The target is a DUF2911 domain-containing protein from Flavobacteriales.

Target sequence: MKKLLFALCISASALGFAQDYSVPAASPRQKVEQQFSMSKISIDYGRPGVKGRKIFGELVPYGQVWRAGANSSTKITFGQSVNFGGKTVPAGTYGLFIIPTEKEWKVILNKDFQQWGAYTYDPKQDVVDVTVPVNKLADKQEWFEITLNPTDENSGNLVIKWDMAEAEVALKPAKLDAVIKISDKLKEIKKIETDAAKAKS

Starting nanobody, numbered sequentially along the chain: EVQLVESGGGLVQPGRSLTLSCAASGSNSSVYIWGWYRQAPGKQRELVAAIKDDIRNYADSVKGRFTISRDNAKNSIYLQMNSLRPEDTALYYCARHSALVIGKAYWGQGTQVTVSS

Predicted complex (target, then binder):
Amino acid sequence: MKKLLFALCISASALGFAQDYSVPAASPRQKVEQQFSMSKISIDYGRPGVKGRKIFGELVPYGQVWRAGANSSTKITFGQSVNFGGKTVPAGTYGLFIIPTEKEWKVILNKDFQQWGAYTYDPKQDVVDVTVPVNKLADKQEWFEITLNPTDENSGNLVIKWDMAEAEVALKPAKLDAVIKISDKLKEIKKIETDAAKAKS
Amino acid sequence: EVQLVESGGGLVQPGRSLTLSCAASGSNSSVYIWGWYRQAPGKQRELVAAIKDDIRNYADSVKGRFTISRDNAKNSIYLQMNSLRPEDTALYYCARHSALVIGKAYWGQGTQVTVSS
């Protein structure tokens, strides 16, 4: 009786997992969300592999607009206004693109989000671009990767790695003094709520 | 330079079938997305079907009637068009795009499909 019930539960669980299965993607999609200052930054992007190919200068020619990912556009969402590599960017969602050269990458934020199978890029929709140096990695980064590495409670580096190449874009609040004032107000509001809850109990 | 050559267009009666072919010169790669597009007179060009690896996308107007496929050995894609309708009448283009790089697209010259009694 217990063995039959256990087997039936296992079978139902296996069928549920099988129904969620998909064909493995050649360039798996990743969505990440990370706390940043008083808000969040999220990144939605495709992760192509090197797979024994020559990437920069071949598969991704120098001077050509690279979608910094694969298939659908790389999307980055800022929950607050940021300083992106020295330039102010309002809160919102942007497409991320890169024009690589051997020594530096031009990292571009664009208002347009390309859909899968559509291949238009309109530079008139660019919000900002920043040029950053390319660092050579000691070890190959097989799967394209974007990370946000915190440097303090309000700042971080957007790190972009693929193959033997890495680039970083500094991220800070657009106005740190405004963030500090808002954070202090939020702490005051939380104290009021906490005090009210204690008085009621 | 990569060249794309479409074939298989023609005049057919409604309800009949056609198969379009597109062959590309040069090398093939899993980085490429292939597509069939069509343009009727006086209308904008629209996507009909696209394929990359095992993933296929179709325009709503052709779902269930058209099937895109590829043959990597022949560096070719196909469009099987079933249950053809007069509104499918258009010049059909093959295109190949990079999944990585914007602006690296190659287009064929097109093959005419006409569906009429």

All structures and changes in binding described here are predictions, not measurements.

The first candidate combines V31A in CDR1, D53F in CDR2 and I102W in CDR3, and is predicted to weaken binding. The edits trim one hydrophobic side chain, exchange a charge for an aromatic ring and enlarge an isoleucine to a tryptophan. Neither this candidate nor the starting nanobody can be placed reliably on the target, so contacts offer no explanation. The starting sequence remains the parent, the best design so far and the one on which further edits are made.

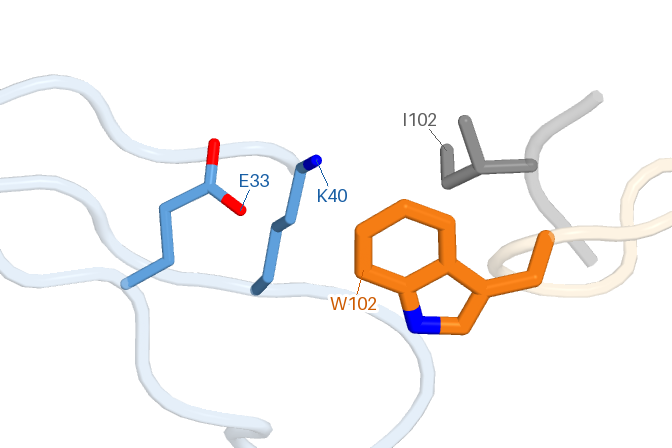
I102W is shown near target Glu33 and Lys40, with the old binder laid onto the new pose, the old side chain gray, the new one orange and target residues blue. Each close-up shows one of several predicted models, with close polar atoms joined by dashes; the text counts only contacts that most of the models share.

The edit L100N, in CDR3, is computed to be unfavorable. A polar amide replaces a hydrophobic side chain of similar size, but with the docking uncertain before and after, the loss cannot be traced to any contact. Leucine stays.

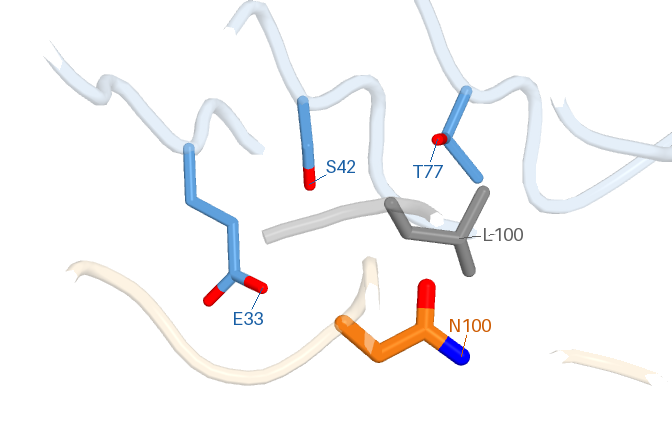
L100N is shown near target Glu33, Ser42 and Thr77, with the old binder superimposed on the new pose.

Together, I55M and N57M in CDR2 and V101Y in CDR3 are predicted to leave binding about the same. Two flexible methionines and an aromatic ring do not settle the nanobody on a definite site, so the tie says little about what these positions prefer. The edits are not kept.

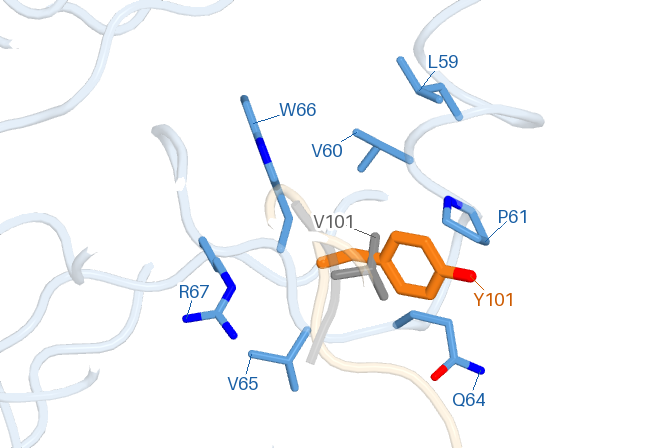
V101Y is shown with target Leu59, Val60, Pro61 and Gln64 through Arg67.

The CDR3 edit H97I is predicted to improve binding. The nanobody now adopts a well-defined position, in which its Ile97 rests against target Tyr119. A branched hydrocarbon probably suits that aromatic ring better than the more polar histidine does. This candidate becomes the parent.

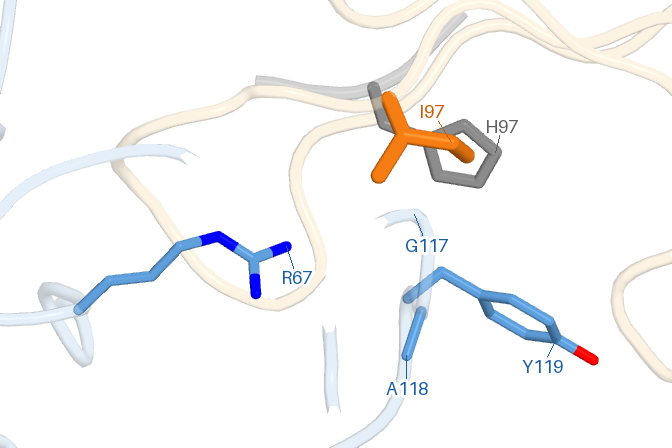
H97I is shown with target Arg67, Gly117, Ala118 and Tyr119.

On this parent, A99T in CDR3 is predicted to impair binding severely. Binder Ala99 lies against target Asn71 and uses its backbone to hydrogen-bond with target Arg67 and the Asn71 backbone. With threonine, the model no longer finds a dependable complex. A residue held so close may have trouble accommodating a branched side chain, at least in this sequence background. The parent is unchanged.

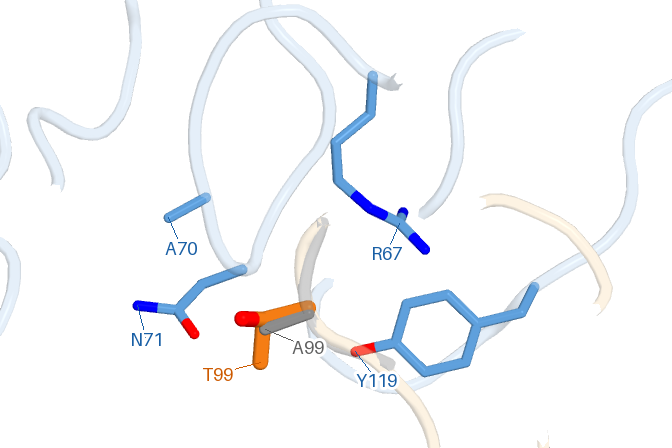
A99T is shown with target Arg67, Ala70, Asn71 and Tyr119.

A candidate carrying N57I in CDR2 with A99H and V101W in CDR3 is computed to be highly unfavorable. In the parent, Asn57 touches target Trp116, Ala99 bonds to target Arg67 and Asn71, and Val101 meets target Gln64. After the edits, the docking is unresolved. Two new rings could crowd CDR3, but the blame cannot be assigned to one edit, and all three are dropped.

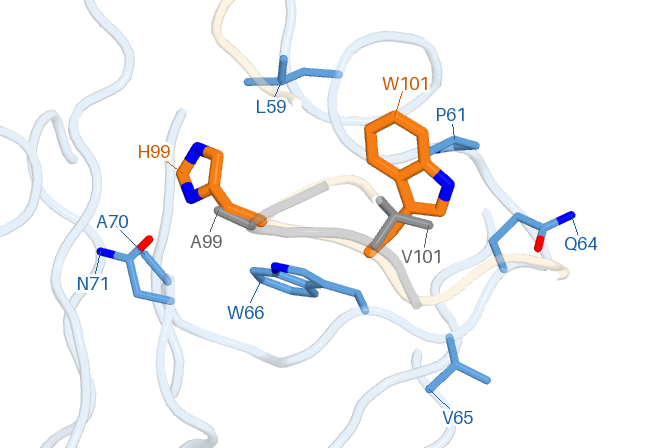
V101W and A99H are shown with target Leu59, Pro61, Gln64, Trp66, Ala70 and Asn71.

In CDR2, K52I is predicted to be harmless, though no improvement. Binder Lys52 lies against target Asn71 and Trp116, whereas isoleucine keeps only the Asn71 contact. Nearby, binder Ile33 shifts from target Trp116 to Tyr119, binder Leu47 also reaches that tyrosine, and binder Tyr37 loses its hydrogen bond and packing with target Gly117. The gains and losses appear to cancel, and the parent retains lysine.

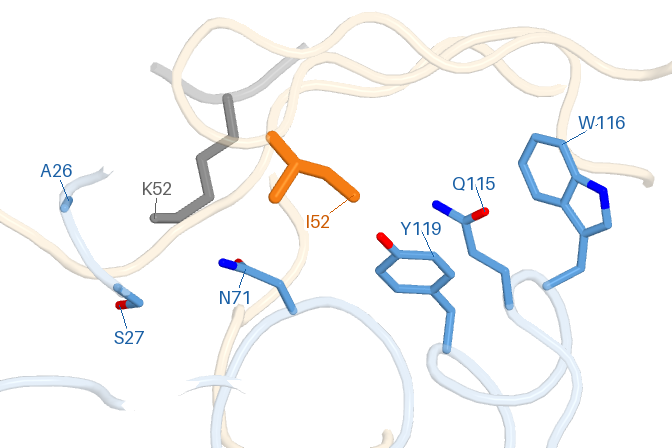
K52I is shown with target Ala26, Ser27, Asn71, Gln115, Trp116 and Tyr119.

The edit V101Q is predicted to diminish binding sharply. The parent's compact Val101 sits against target Gln64, while the glutamine variant has no trustworthy placement. Its greater length, its polarity or the loss of valine's preference for an extended backbone could each disturb this part of CDR3. The edit is discarded.

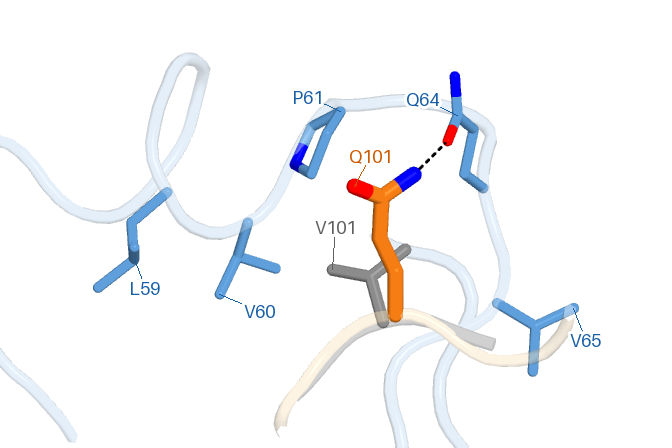
V101Q is shown with target Leu59, Val60, Pro61, Gln64 and Val65.

At the same position, V101W is predicted to be very harmful. The defined complex, with its contact to target Gln64, is again lost. Tryptophan is largely nonpolar, so hydrophobicity alone seems insufficient, and valine's size and shape probably matter. The earlier tie involving V101Y arose in a nanobody with no settled fit to lose. Valine stays.

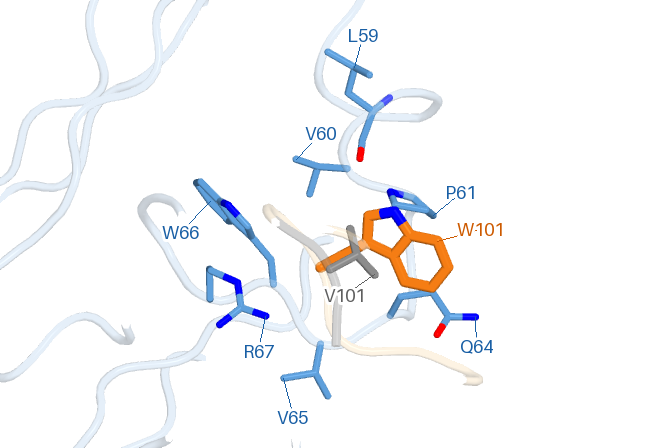
V101W is shown with target Leu59, Val60, Pro61 and Gln64 through Arg67.

The edit L100N, now made on the parent containing Ile97, is predicted to weaken binding greatly. Binder Leu100 nestles among target Pro48, Leu59, Val60, Ala70 and Trp162, while its backbone pairs with that of target Arg67. With asparagine, no convincing arrangement emerges. An amide in this hydrophobic pocket would give up water and find few hydrogen-bond partners in return, which likely explains the loss. Leucine is retained.

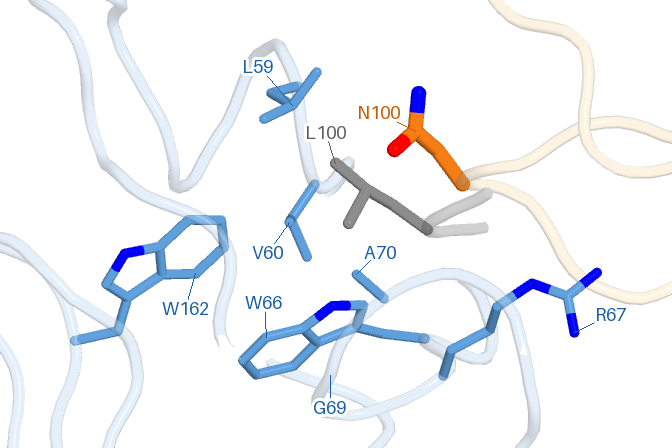
L100N is shown with target Leu59, Val60, Trp66, Arg67, Ala70 and Trp162.

The CDR2 edit K52Q is computed to be roughly neutral. Glutamine forms a hydrogen bond to target Asn71 and preserves the contact with target Trp116. Elsewhere, binder Ile33 and Tyr37 lose their packing against target Gly117, as does binder Ala99 against target Asn71. Taken with K52I, the result suggests that a positive charge is not essential here. The parent stands.

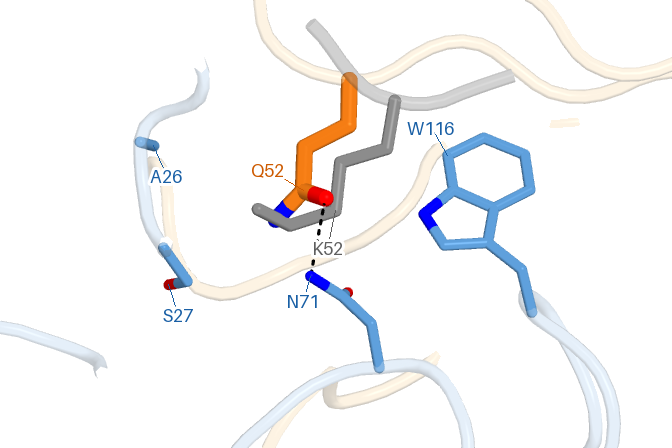
K52Q is shown with target Ala26, Ser27, Asn71 and Trp116.

In CDR3, I97N is predicted to impair binding. It removes the isoleucine that leans on target Tyr119, and the nanobody's position becomes uncertain. Both asparagine and histidine fare worse than isoleucine, which supports the inference that this spot prefers a nonpolar partner. Isoleucine is kept.

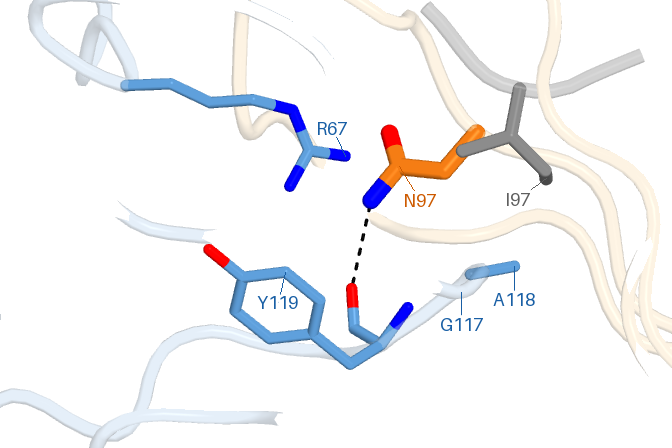
I97N is shown with target Arg67, Gly117, Ala118 and Tyr119.

Combining W34Q in CDR1 with A99T and I102V in CDR3 is computed to be strongly unfavorable. Binder Trp34 has no persistent target contact, but binder Ile102 pairs with the backbone of target Val65 and fits against target Val65, Arg67, Phe97, Thr120 and Tyr121. The candidate cannot be docked with confidence. Valine might fill that space less well, yet A99T alone is already very damaging on this parent, so the other edits cannot be judged. None is carried forward.

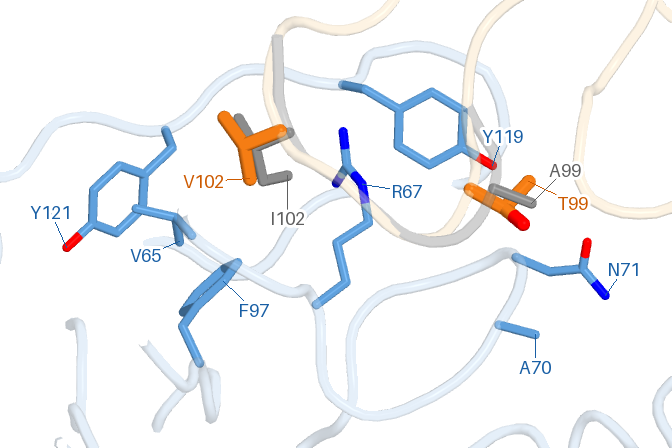
I102V and A99T are shown with target Val65, Arg67, Asn71, Phe97, Tyr119 and Tyr121.

The CDR1 edit S30D is predicted to boost binding. Where serine only grazes target Arg53, aspartate forms salt bridges with target Lys51 and Arg53 and contacts target Ala26. A carboxylate complements this positively charged patch, which is the likely source of the gain. Binder Val101 also picks up packing against target Val60 and Pro61. The candidate, carrying H97I and S30D, becomes the parent.

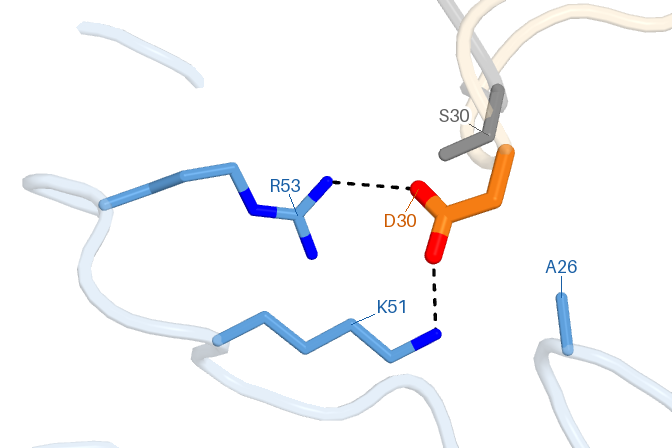
S30D is shown with target Ala26, Lys51 and Arg53.

A candidate with D53W and N57T in CDR2 and G103V in CDR3 is predicted to diminish binding greatly. All three parent residues hydrogen-bond to the target's backbone: Asp53 to target Ala26, Asn57 to target Trp116, and Gly103, through its own backbone, to target Tyr119. No reliable complex remains after the edits. Altering the two polar side chains may break their bonds, and valine may resist a conformation open to glycine, but these effects cannot be separated. The set is dropped.

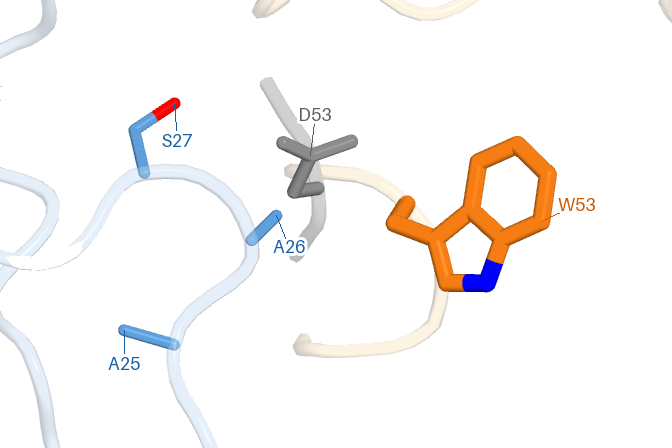
D53W is shown with target Ala25, Ala26 and Ser27.

The edits N57I, I97Y and A99Q are together predicted to be very harmful. They change the binder residues that meet target Trp116, Tyr119, and Arg67 and Asn71, respectively, and leave the binding mode undefined. Isoleucine cannot make asparagine's side-chain hydrogen bonds, and the two larger CDR3 residues may overfill a close interface. Any of these could contribute, and the parent stays as it is.

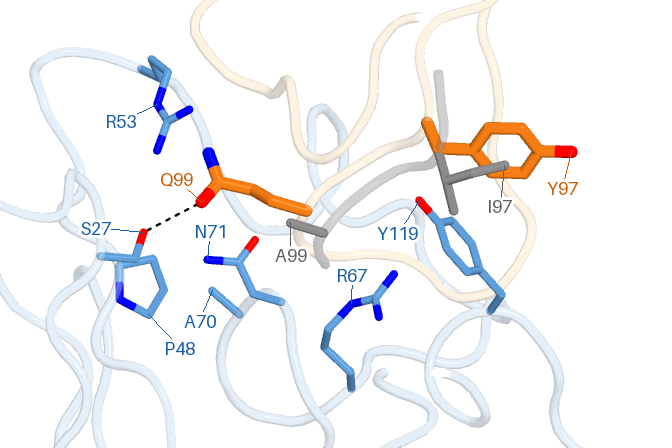
A99Q and I97Y are shown with target Ser27, Pro48, Arg53, Arg67, Asn71 and Tyr119.

Combining N28I and W34S in CDR1 with A99T in CDR3 is predicted to strengthen binding. Binder Thr99 keeps the backbone hydrogen bond to target Arg67, bonds to the backbone of target Asn71, and extends its packing from that residue to target Ala70 and Tyr119. Binder Lys52 gains a hydrogen bond to target Asn71 but leaves target Trp116, while target Tyr119 gains contact with binder Ile102 and loses it with binder Tyr37. Binder positions 28 and 34 make no lasting target contact before or after.

Threonine's methyl and hydroxyl groups look well matched to this site, although the same edit is computed to be very unfavorable on the earlier parent. The presence of S30D, N28I or W34S may let the loop accommodate it, but the contacts do not show how, and no single edit can take the credit. All three new edits are kept.

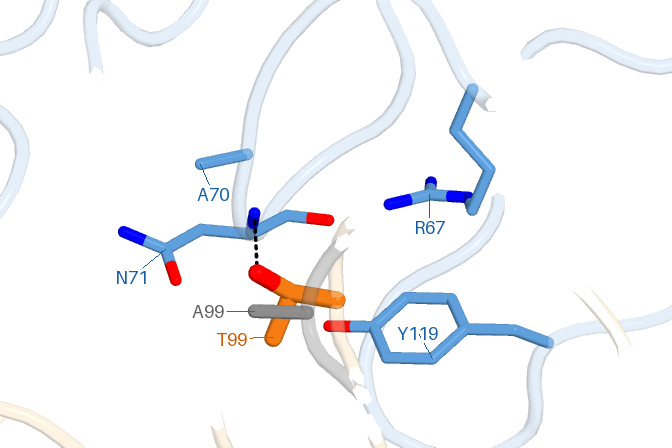
A99T is shown with target Arg67, Ala70, Asn71 and Tyr119.

This candidate is the best overall. With N28I, S30D, W34S, H97I and A99T, it has a confidently modelled interface and is predicted to bind far better than the starting nanobody.

Final sequence: EVQLVESGGGLVQPGRSLTLSCAASGSISDVYISGWYRQAPGKQRELVAAIKDDIRNYADSVKGRFTISRDNAKNSIYLQMNSLRPEDTALYYCARISTLVIGKAYWGQGTQVTVSS

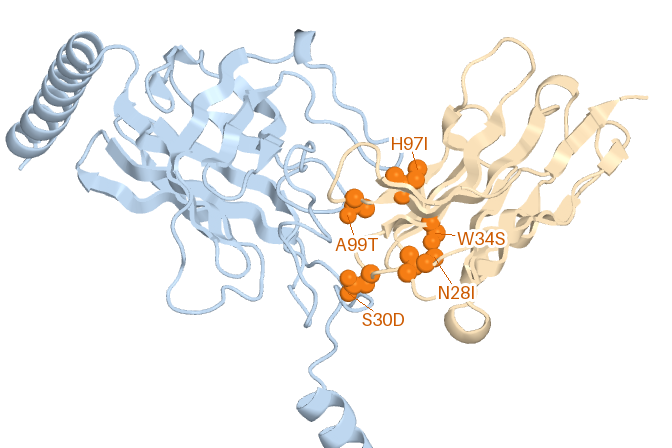
The whole final complex is shown with the target pale blue, the binder pale orange and the side chains that differ from the start as orange spheres.

Against this target, the predictions favor a CDR3 that pairs its backbone with target Val65 and Arg67 and presents aliphatic side chains of moderate size. On the binder, that means Ile97 against target Tyr119, Leu100 in the pocket of target Pro48, Leu59, Ala70 and Trp162, and Val101 beside target Val60 and Pro61. Binder Ile102, against target Val65 and Tyr119 through Tyr121, fits the pattern but is never edited alone. Binder position 99 appears to need a small residue, with threonine favored only in the company of the other final edits.

Around this core, the predictions favor an acidic side chain at binder position 30, facing target Lys51 and Arg53. Binder Asp53 and Asn57 supply hydrogen bonds to the target's backbone that seem worth preserving, although the evidence comes from combined edits, and binder position 52 accepts lysine, isoleucine or glutamine. The changes to avoid are polar residues at binder positions 97 and 100, long or bulky ones at 101, and probably large ones at 99.